# Side-chain swaps in a nanobody against a Rieske protein

The target is a Rieske 2Fe-2S domain-containing protein from a Bacteroidota bacterium.

Target sequence: MFFKKETTWVKLFDSAAAVHNRVKVGHVTTIDVSGKKICLAHTTEGLFAVNDKCPHNGASLGNGFCTAEGSVVCPLHRYHFDLKTGRAKSGLGDFVQPYPIEIREDGVFVGFEKTVFTLF

Starting nanobody, numbered sequentially like the target: QVQLQESGGGLVQPGGSLRLSCAASGFTLSTSYTRWYRQAPGEEREFVAFIFGSEGVTNYADSVKGRFTISRDNGKNTLYLQMNSLKPEDTAVYFCVATRRSYNDSWGQGTQVTVSS

Co-folded model of the target and the binder:
């Protein structure tokens, strides 16, 4: 019996134009993906997704903003989280789960990693 | 194998023009978040422009808006930067960068642009 990690990809948008209409550069938005709320950030380096719930106070990160330095900023206490690693910039060990974004011919997708049980 | 190769840099007088090219292999530019960055000696890297998705949504840094145009030829899998009305401040090494999946950037080696009389 083995455990392995698999990624489930879910389409967020049909096109880059749809992304641009929903979230401008420097902005973030909350997206509900089958009951899971994620924060989508659009930066000059690309698109990033993190869990929408701020670990300090439960605020929606989608009500905040993102920085040119690659952080999302919580709207209540202005805590910064690195969009690539999910780690707090303060170094206090707080964390938001990051999720990969993939650009495809038919749209823009977010990935959710699972540990699954695999038979031989 | 993923590769990006820039070309077209050189020495040009103020007010002149250059066109940079970035040939991509091992992946398709139209399914990528592709962009130009530049770095002058002793400075941090600076965003210049991006082109995104198959329909080609673009964005520019304020310092180059109206002077530079990013474009892409999907048949040649090549990214371009048309640079007009060049200024000494545009002197830098220019890098082509592509991301298909977040966290997985591919960088070219850079091409030097020098704007000087």
């Amino acid at each position: 019996m083995f455990f392995k990690k698999e990624t489930t990809w879910v389409k967020l948008f049909d096109s880059a134009a749809a992304v641009h209409n929903r979230v401008k550069v420097g902005h973030v938005t909350t997206i509900d993906v089958s009951g899971k709320k994620i924060c989508l950030a659009h930066t000059t380096e690309g698109l990033f997704a993190v869990n929408d719930k701020c670990p300090h106070n439960g605020a929606s990160l989608g009500n905040g903003f993102c920085t040119a330095e690659g952080s999302v900023v919580c709207p209540l206490h202005r805590y910064h989280f690195d969009l690539k690693t999910g780690r707090a910039k303060s170094g206090l060990g707080d964390f938001v789960q990051p999720y990969p974004i993939e650009i495809r011919e038919d749209g823009v997708f977010v990935g959710f990693e699972k540990t699954v049980f695999t038979l031989f | 194998q993923v590769q990006l190769q820039e070309s077209g840099g050189g020495l040009v007088q103020p007010g002149g023009s250059l066109r940079l090219s970035c040939a991509a292999s091992g992946f398709t530019l139209s399914t990528s978040y592709t962009r130009w960055y530049r770095q002058a000696p002793g400075e941090e890297r600076e965003f210049v422009a991006f082109i995104f998705g198959s329909e080609g949504v673009t964005n520019y840094a304020d310092s180059v808006k109206g002077r530079f145009t990013i474009s892409r030829d999907n048949g040649k899998n090549t990214l371009y930067l048309q640079m007009n009305s060049l200024k000494p401040e545009d002197t830098a090494v220019y890098f082509c960068v592509a991301t298909r999946r977040s966290y997985n950037d591919s960088w070219g080696q850079g091409t030097q642009v020098t704007v000087s009389s």

All structures and binding effects here, however plausible, are computed predictions rather than measurements.

## 1. Position 103

The first variant puts glycine in place of the binder's Tyr103, a CDR3 residue resting against the target's Phe48, Lys84 and Pro100. Predicted affinity roughly matches that of the starting design, which remains the incumbent.

Glycine only grazes Phe48 and Lys84, but the binder's Phe50, Arg101 and Ser102 gain contacts. The ring seems dispensable, perhaps because those gains compensate.

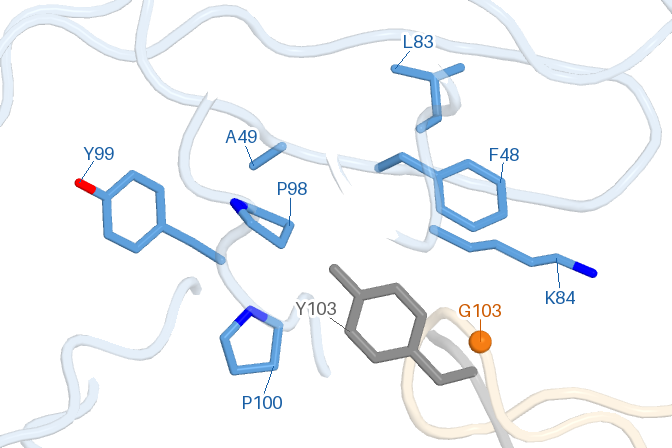
Glycine in place of Tyr103 near the target's Phe48, Lys84 and Pro100, with the old side chain gray, the new orange and target residues blue. The close-ups each come from a single predicted structure, whose polar contacts are dashed; some don't hold up in repeat predictions, and the text doesn't count them.

## 2. Position 33

Next comes tryptophan in place of Tyr33 in CDR1. The tyrosine hydrogen-bonds to the target's His42 and Thr43 backbone and lies against His42, Glu45, Gly46 and Ile103. The swap is expected to leave the binder less able to bind, and is dropped.

Tryptophan keeps the packing and reaches the target's Leu47, but trades tyrosine's hydrogen bonds for one to the Thr44 backbone. The binder's Glu55 also loses contacts. Extra surface apparently cannot replace a well-placed hydroxyl.

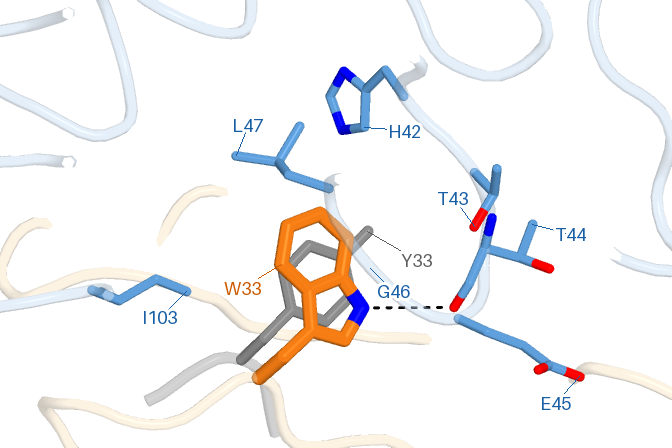
Tryptophan in place of Tyr33, with the target's His42 through Leu47 and Ile103.

## 3. Positions 33 and 54

This variant has leucine in place of Tyr33 and arginine in place of Ser54, a CDR2 residue that grazes the target's Glu105. With these swaps, predicted binding weakens sharply, and the incumbent stays.

No reliable bound arrangement emerges. Leucine cannot make tyrosine's side-chain hydrogen bonds, a plausible cause, though this variant alone cannot separate the swaps.

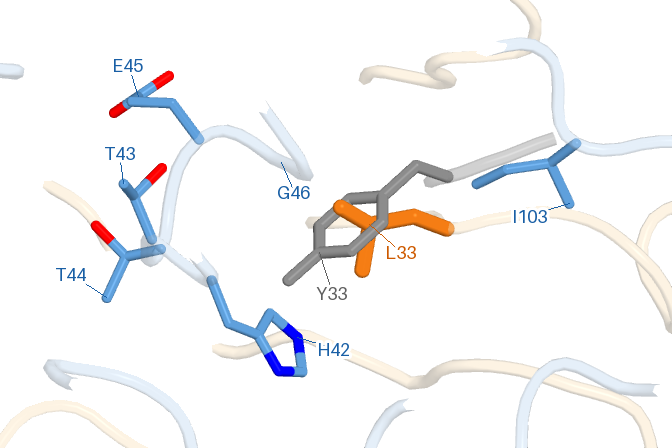
Leucine in place of Tyr33, with the target's His42 through Gly46 and Ile103.

## 4. Position 53

Leucine goes in place of Gly53 in CDR2, which brushes the target's Ala16. Once this swap is made, the binder is predicted to grip far more loosely than the incumbent, so glycine stays.

The complex cannot be modelled with confidence. There may be no room for a side chain, or the loop may need backbone angles that glycine adopts most easily.

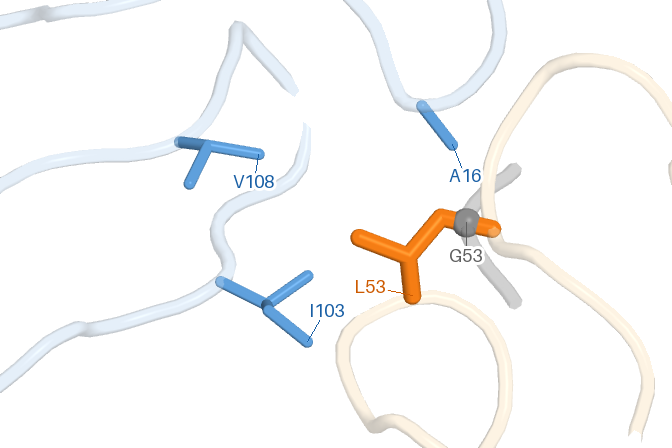
Leucine in place of Gly53, laid onto the earlier design's pose near the target's Ala16, Ile103 and Val108.

## 5. Positions 33 and 55

Here valine is in place of Tyr33 and aspartate in place of Glu55. That CDR2 glutamate nestles against the target's helical Ala16 and Ala17, hydrogen-bonding to their backbone. Predicted binding deteriorates greatly versus the incumbent, and neither swap is kept.

The binder's placement becomes uncertain. Valine lacks the ring and hydroxyl, while the shorter aspartate may fail to reach the helix; either could be responsible.

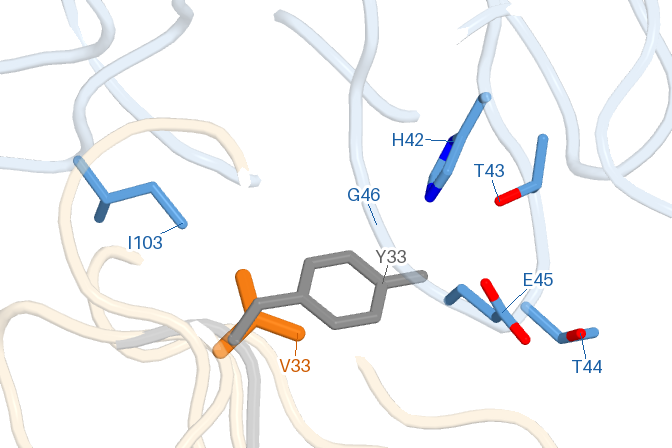
Valine in place of Tyr33, laid onto the earlier design's pose beside the target's His42 through Gly46 and Ile103.

## 6. Position 54

Arginine in place of Ser54, which skims the target's Glu105, now appears alone. Predicted affinity rises, making this variant the incumbent.

Arginine lightly touches the target's Asp14 and Glu105, and the binder's Glu55 gains a hydrogen bond to the target's Ser15. Positive charge probably suits these acidic neighbours, although no salt bridge appears. The result also points to leucine as the problem in variant 3.

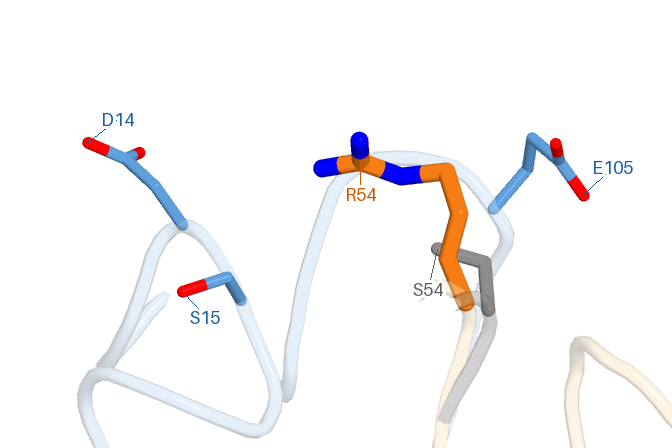
Arginine in place of Ser54, near the target's Asp14, Ser15 and Glu105.

## 7. Position 50

Tryptophan goes in place of Phe50, a CDR2 residue leaning on the target's Val25. This variant is expected to be much less able to bind, and is set aside.

No dependable complex is predicted. The larger double ring may crowd a space that accommodates phenylalanine.

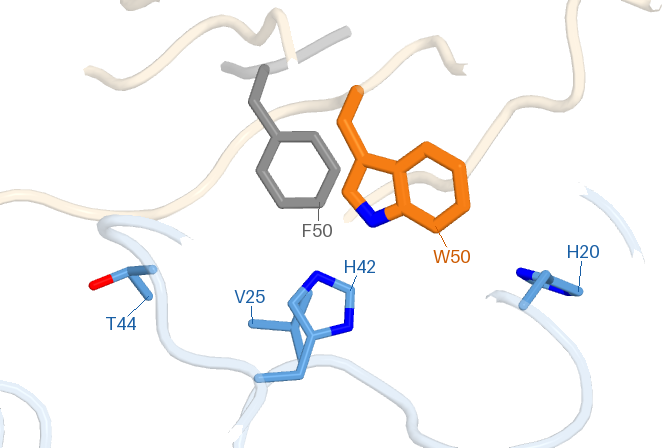
Tryptophan in place of Phe50, with the target's His20, Val25, His42 and Thr44.

## 8. Positions 101 and 102

In CDR3, aspartate goes in place of Arg101 and alanine in place of Ser102. The arginine lies against the target's Trp9 and forms a salt bridge with Glu102. The serine contacts the target's Phe48 and hydrogen-bonds to the Ile101 backbone through both its main chain and side chain. With these swaps, predicted binding falls steeply, and both are discarded.

The binder finds no convincing position. Aspartate would repel Glu102 and alanine removes a bonding hydroxyl, so both may contribute.

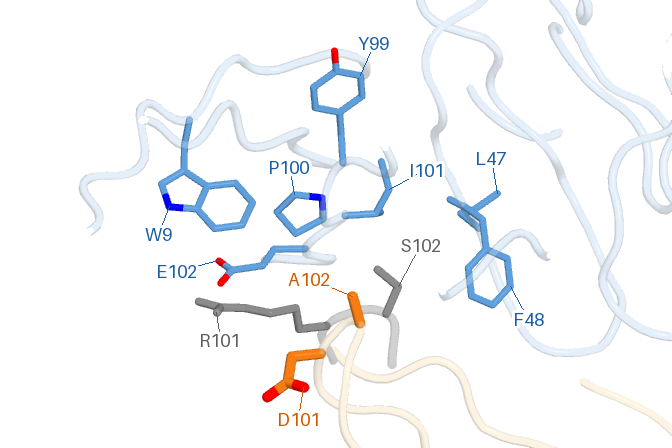
Aspartate in place of Arg101 and alanine in place of Ser102, with target residues including Trp9, Phe48, Ile101 and Glu102.

## 9. Positions 54 and 99

This variant puts glutamine in place of Arg54, beside the target's Asp14 and Glu105, and isoleucine in place of Thr99, a CDR3 residue grazing the target's Glu45 and Ile103. Once both are made, the modelled grip is far looser, so the incumbent stands.

Glutamine brushes only Glu105, isoleucine skims Glu45 and Gly46, and the binder's Glu55 loses its bond to the target's Ser15. These modest changes hardly explain so large a drop, though lost charge and added bulk are both candidates.

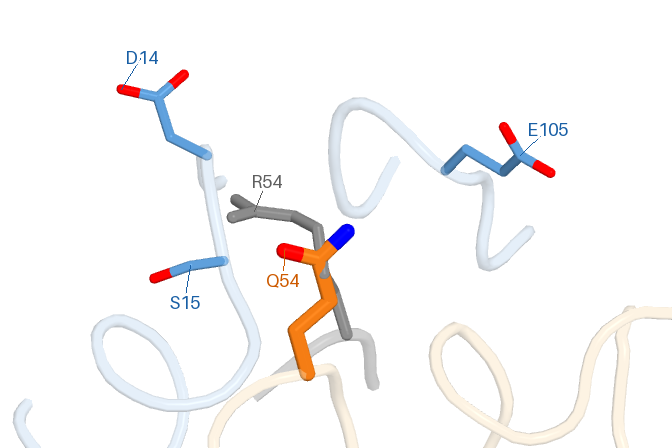
Glutamine in place of Arg54, near the target's Asp14, Ser15 and Glu105.

## 10. Positions 34 and 99

Serine goes in place of both Thr34, a CDR1 residue without lasting target contact, and Thr99, at the edge of the target's Glu45 and Ile103. Predicted binding improves, and both swaps enter the incumbent.

Neither serine steadily touches the target, so contacts do not explain the gain. Smaller side chains might let the loops settle better, but neither swap can be credited alone.

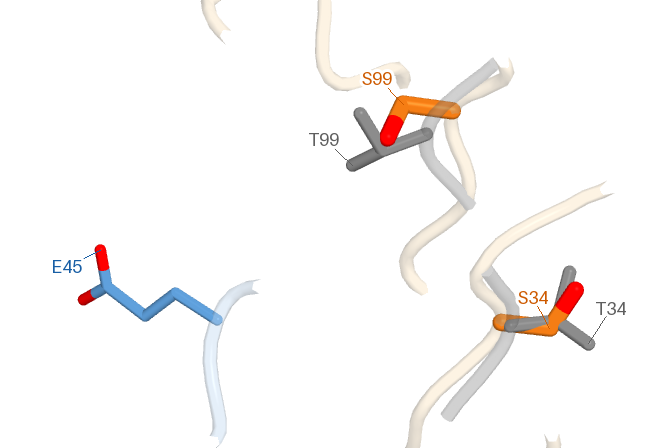
Serines in place of Thr34 and Thr99, with the target's Glu45.

## 11. Positions 33, 55 and 102

This variant combines glutamine in place of Tyr33, lysine in place of Glu55 and asparagine in place of Ser102. The old residues hydrogen-bond to the target at His42 and Thr43, Ser15 and Ala16, and Ile101, respectively. Predicted affinity drops far below the incumbent's, and none is retained.

No trustworthy pose results. Although all the replacements are polar, these bonds probably demand particular shapes, and lysine cannot accept hydrogen bonds as glutamate does. Individual blame remains unclear.

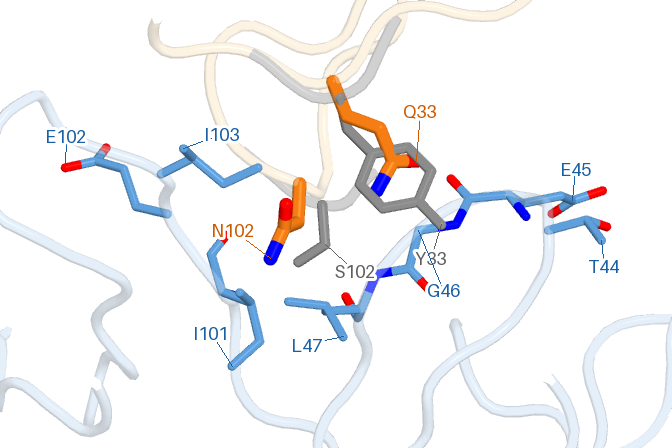
Glutamine in place of Tyr33 and asparagine in place of Ser102, laid onto the earlier design's pose near the target's Thr44 through Leu47 and Ile101 through Ile103.

## 12. Positions 30, 52 and 103

Here glycine is in place of Ser30, tryptophan in place of Phe52 and aspartate in place of Tyr103. Ser30, in CDR1, has no lasting target contact. Phe52, in CDR2, sits against the target's Ala16, Val19, Leu47 and Ile103. Tyr103 contacts the target's Phe48, Lys84 and Pro100 and bonds to the Tyr99 backbone. The variant is expected to be better able to bind, and becomes the incumbent.

Tryptophan keeps phenylalanine's partners, adds the target's Val108 and His20, and hydrogen-bonds to that histidine. Glycine merely grazes the target's Glu105, and aspartate its Pro100. The binder's Arg100 gains a salt bridge to Glu105, while Thr31 and Tyr33 lose some packing. Fuller coverage of the hydrophobic patch is an attractive explanation, but tryptophan is never tested alone.

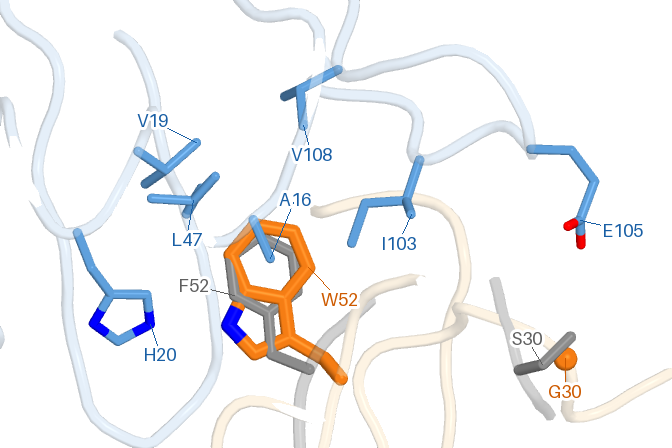
Tryptophan in place of Phe52 and glycine in place of Ser30, with target residues including Val19, His20, Leu47, Glu105 and Val108.

## 13. Position 57

Threonine goes in place of Val57, a CDR2 residue touching the target's Ala16 and His20. With this swap, predicted binding weakens, so valine stays.

Threonine keeps His20 but loses Ala16. The binder's Thr31 gains a bond to the target's Arg104 backbone, while Glu55 loses its bond to the target's Ser15. Since valine and threonine have similar shapes, this spot probably prefers a methyl to a hydroxyl.

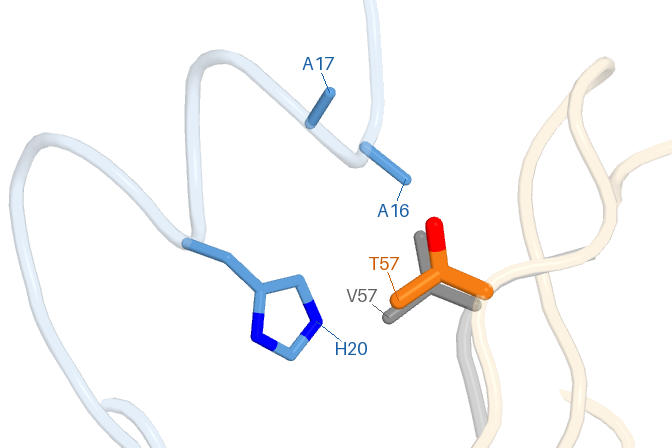
Threonine in place of Val57, beside the target's Ala16, Ala17 and His20.

## 14. Position 104

Serine goes in place of Asn104, a CDR3 residue with no persistent target contact. Once it is made, the binder is predicted to grip about as tightly as the incumbent, which is retained.

Serine also stays clear of the target, suggesting that this position contributes little.

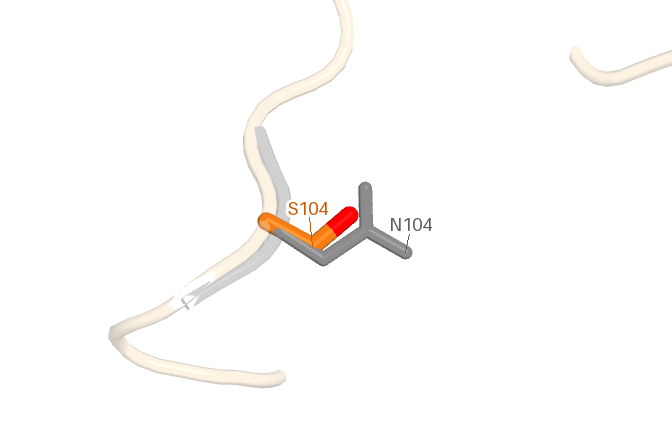
Serine in place of Asn104, with no target residue close enough to draw.

## 15. Position 33

Isoleucine goes in place of Tyr33, which still bonds to the target's His42 and Thr43 backbone and contacts Glu45, Gly46 and Ile103. Predicted binding deteriorates markedly, and tyrosine stays.

Isoleucine retains only Gly46 and Ile103, and the binder's Phe50 and Trp52 lose hold of the target's His20. Hydrophobicity alone seems insufficient here, and tyrosine may also help seat CDR2.

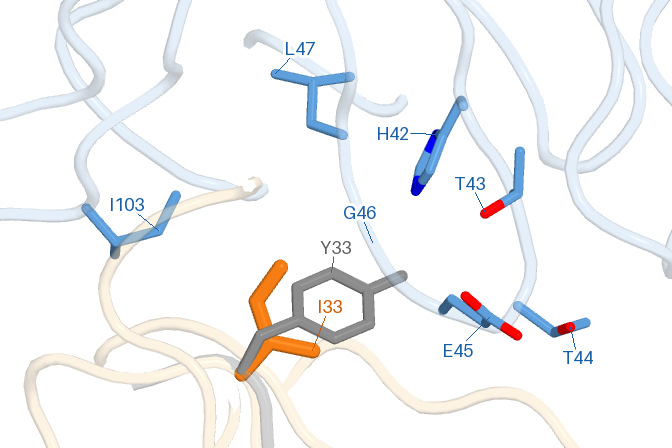
Isoleucine in place of Tyr33, with the target's His42 through Leu47 and Ile103.

## 16. Positions 50 and 102

Glutamate goes in place of Phe50, which now contacts the target's His20, Val25 and Thr44, and arginine in place of Ser102, which lies against the target's Phe48 and bonds to Ile101. Predicted affinity falls far below the incumbent's, and both are rejected.

The bound geometry becomes unreliable. Glutamate may bury a charge where a ring belongs, and arginine may overfill the serine's space; their effects cannot be separated.

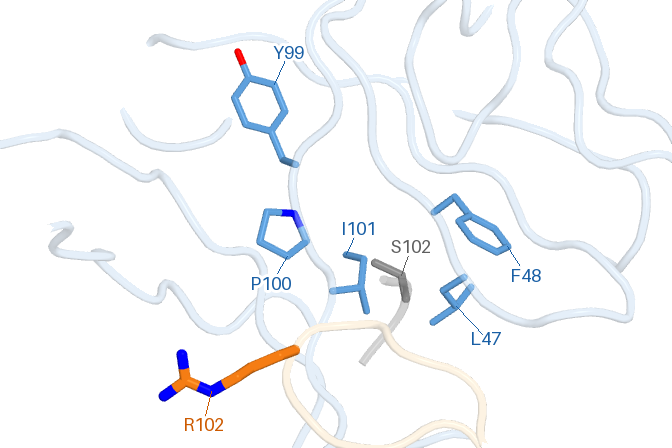
Arginine in place of Ser102, laid onto the earlier design's pose near the target's Leu47, Phe48 and Tyr99 through Ile101.

## The resulting design

The best design is variant 12, carrying Gly30, Ser34, Trp52, Arg54, Ser99 and Asp103. It has a confidently modelled interface and is predicted to bind far better than the start.

Its sequence: QVQLQESGGGLVQPGGSLRLSCAASGFTLGTSYSRWYRQAPGEEREFVAFIWGREGVTNYADSVKGRFTISRDNGKNTLYLQMNSLKPEDTAVYFCVASRRSDNDSWGQGTQVTVSS

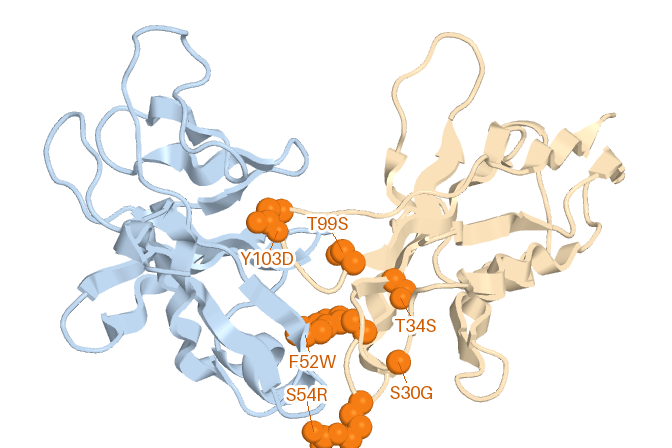
The final complex, with the target pale blue, the binder pale orange and side chains that differ from the start as orange spheres.

## What this target wants

The predictions favor tyrosine at binder position 33, reaching the target's His42 and Thr43 backbone, and a large aromatic at 52, over its Val19, Leu47, Ile103 and Val108. Nearby, they favor Phe50, a nonpolar Val57, a flexible Gly53 and Glu55 capping the target's helix at Ala16.

In CDR3, the favored design keeps a small Ser102 bonded to the target's Ile101, with Arg100 and Arg101 pairing with its Glu105 and Glu102. Arginine also suits binder position 54, and serines at 34 and 99 are favored as a pair. Positions 103 and 104 appear forgiving.

The predictions argue against replacing Tyr33, adding bulk at 50 or 53, or putting a hydroxyl at 57. Charge reversals at 55 or 101, acid at 50, bulk at 99 and changes to Ser102 also look risky, though these appear only alongside other swaps.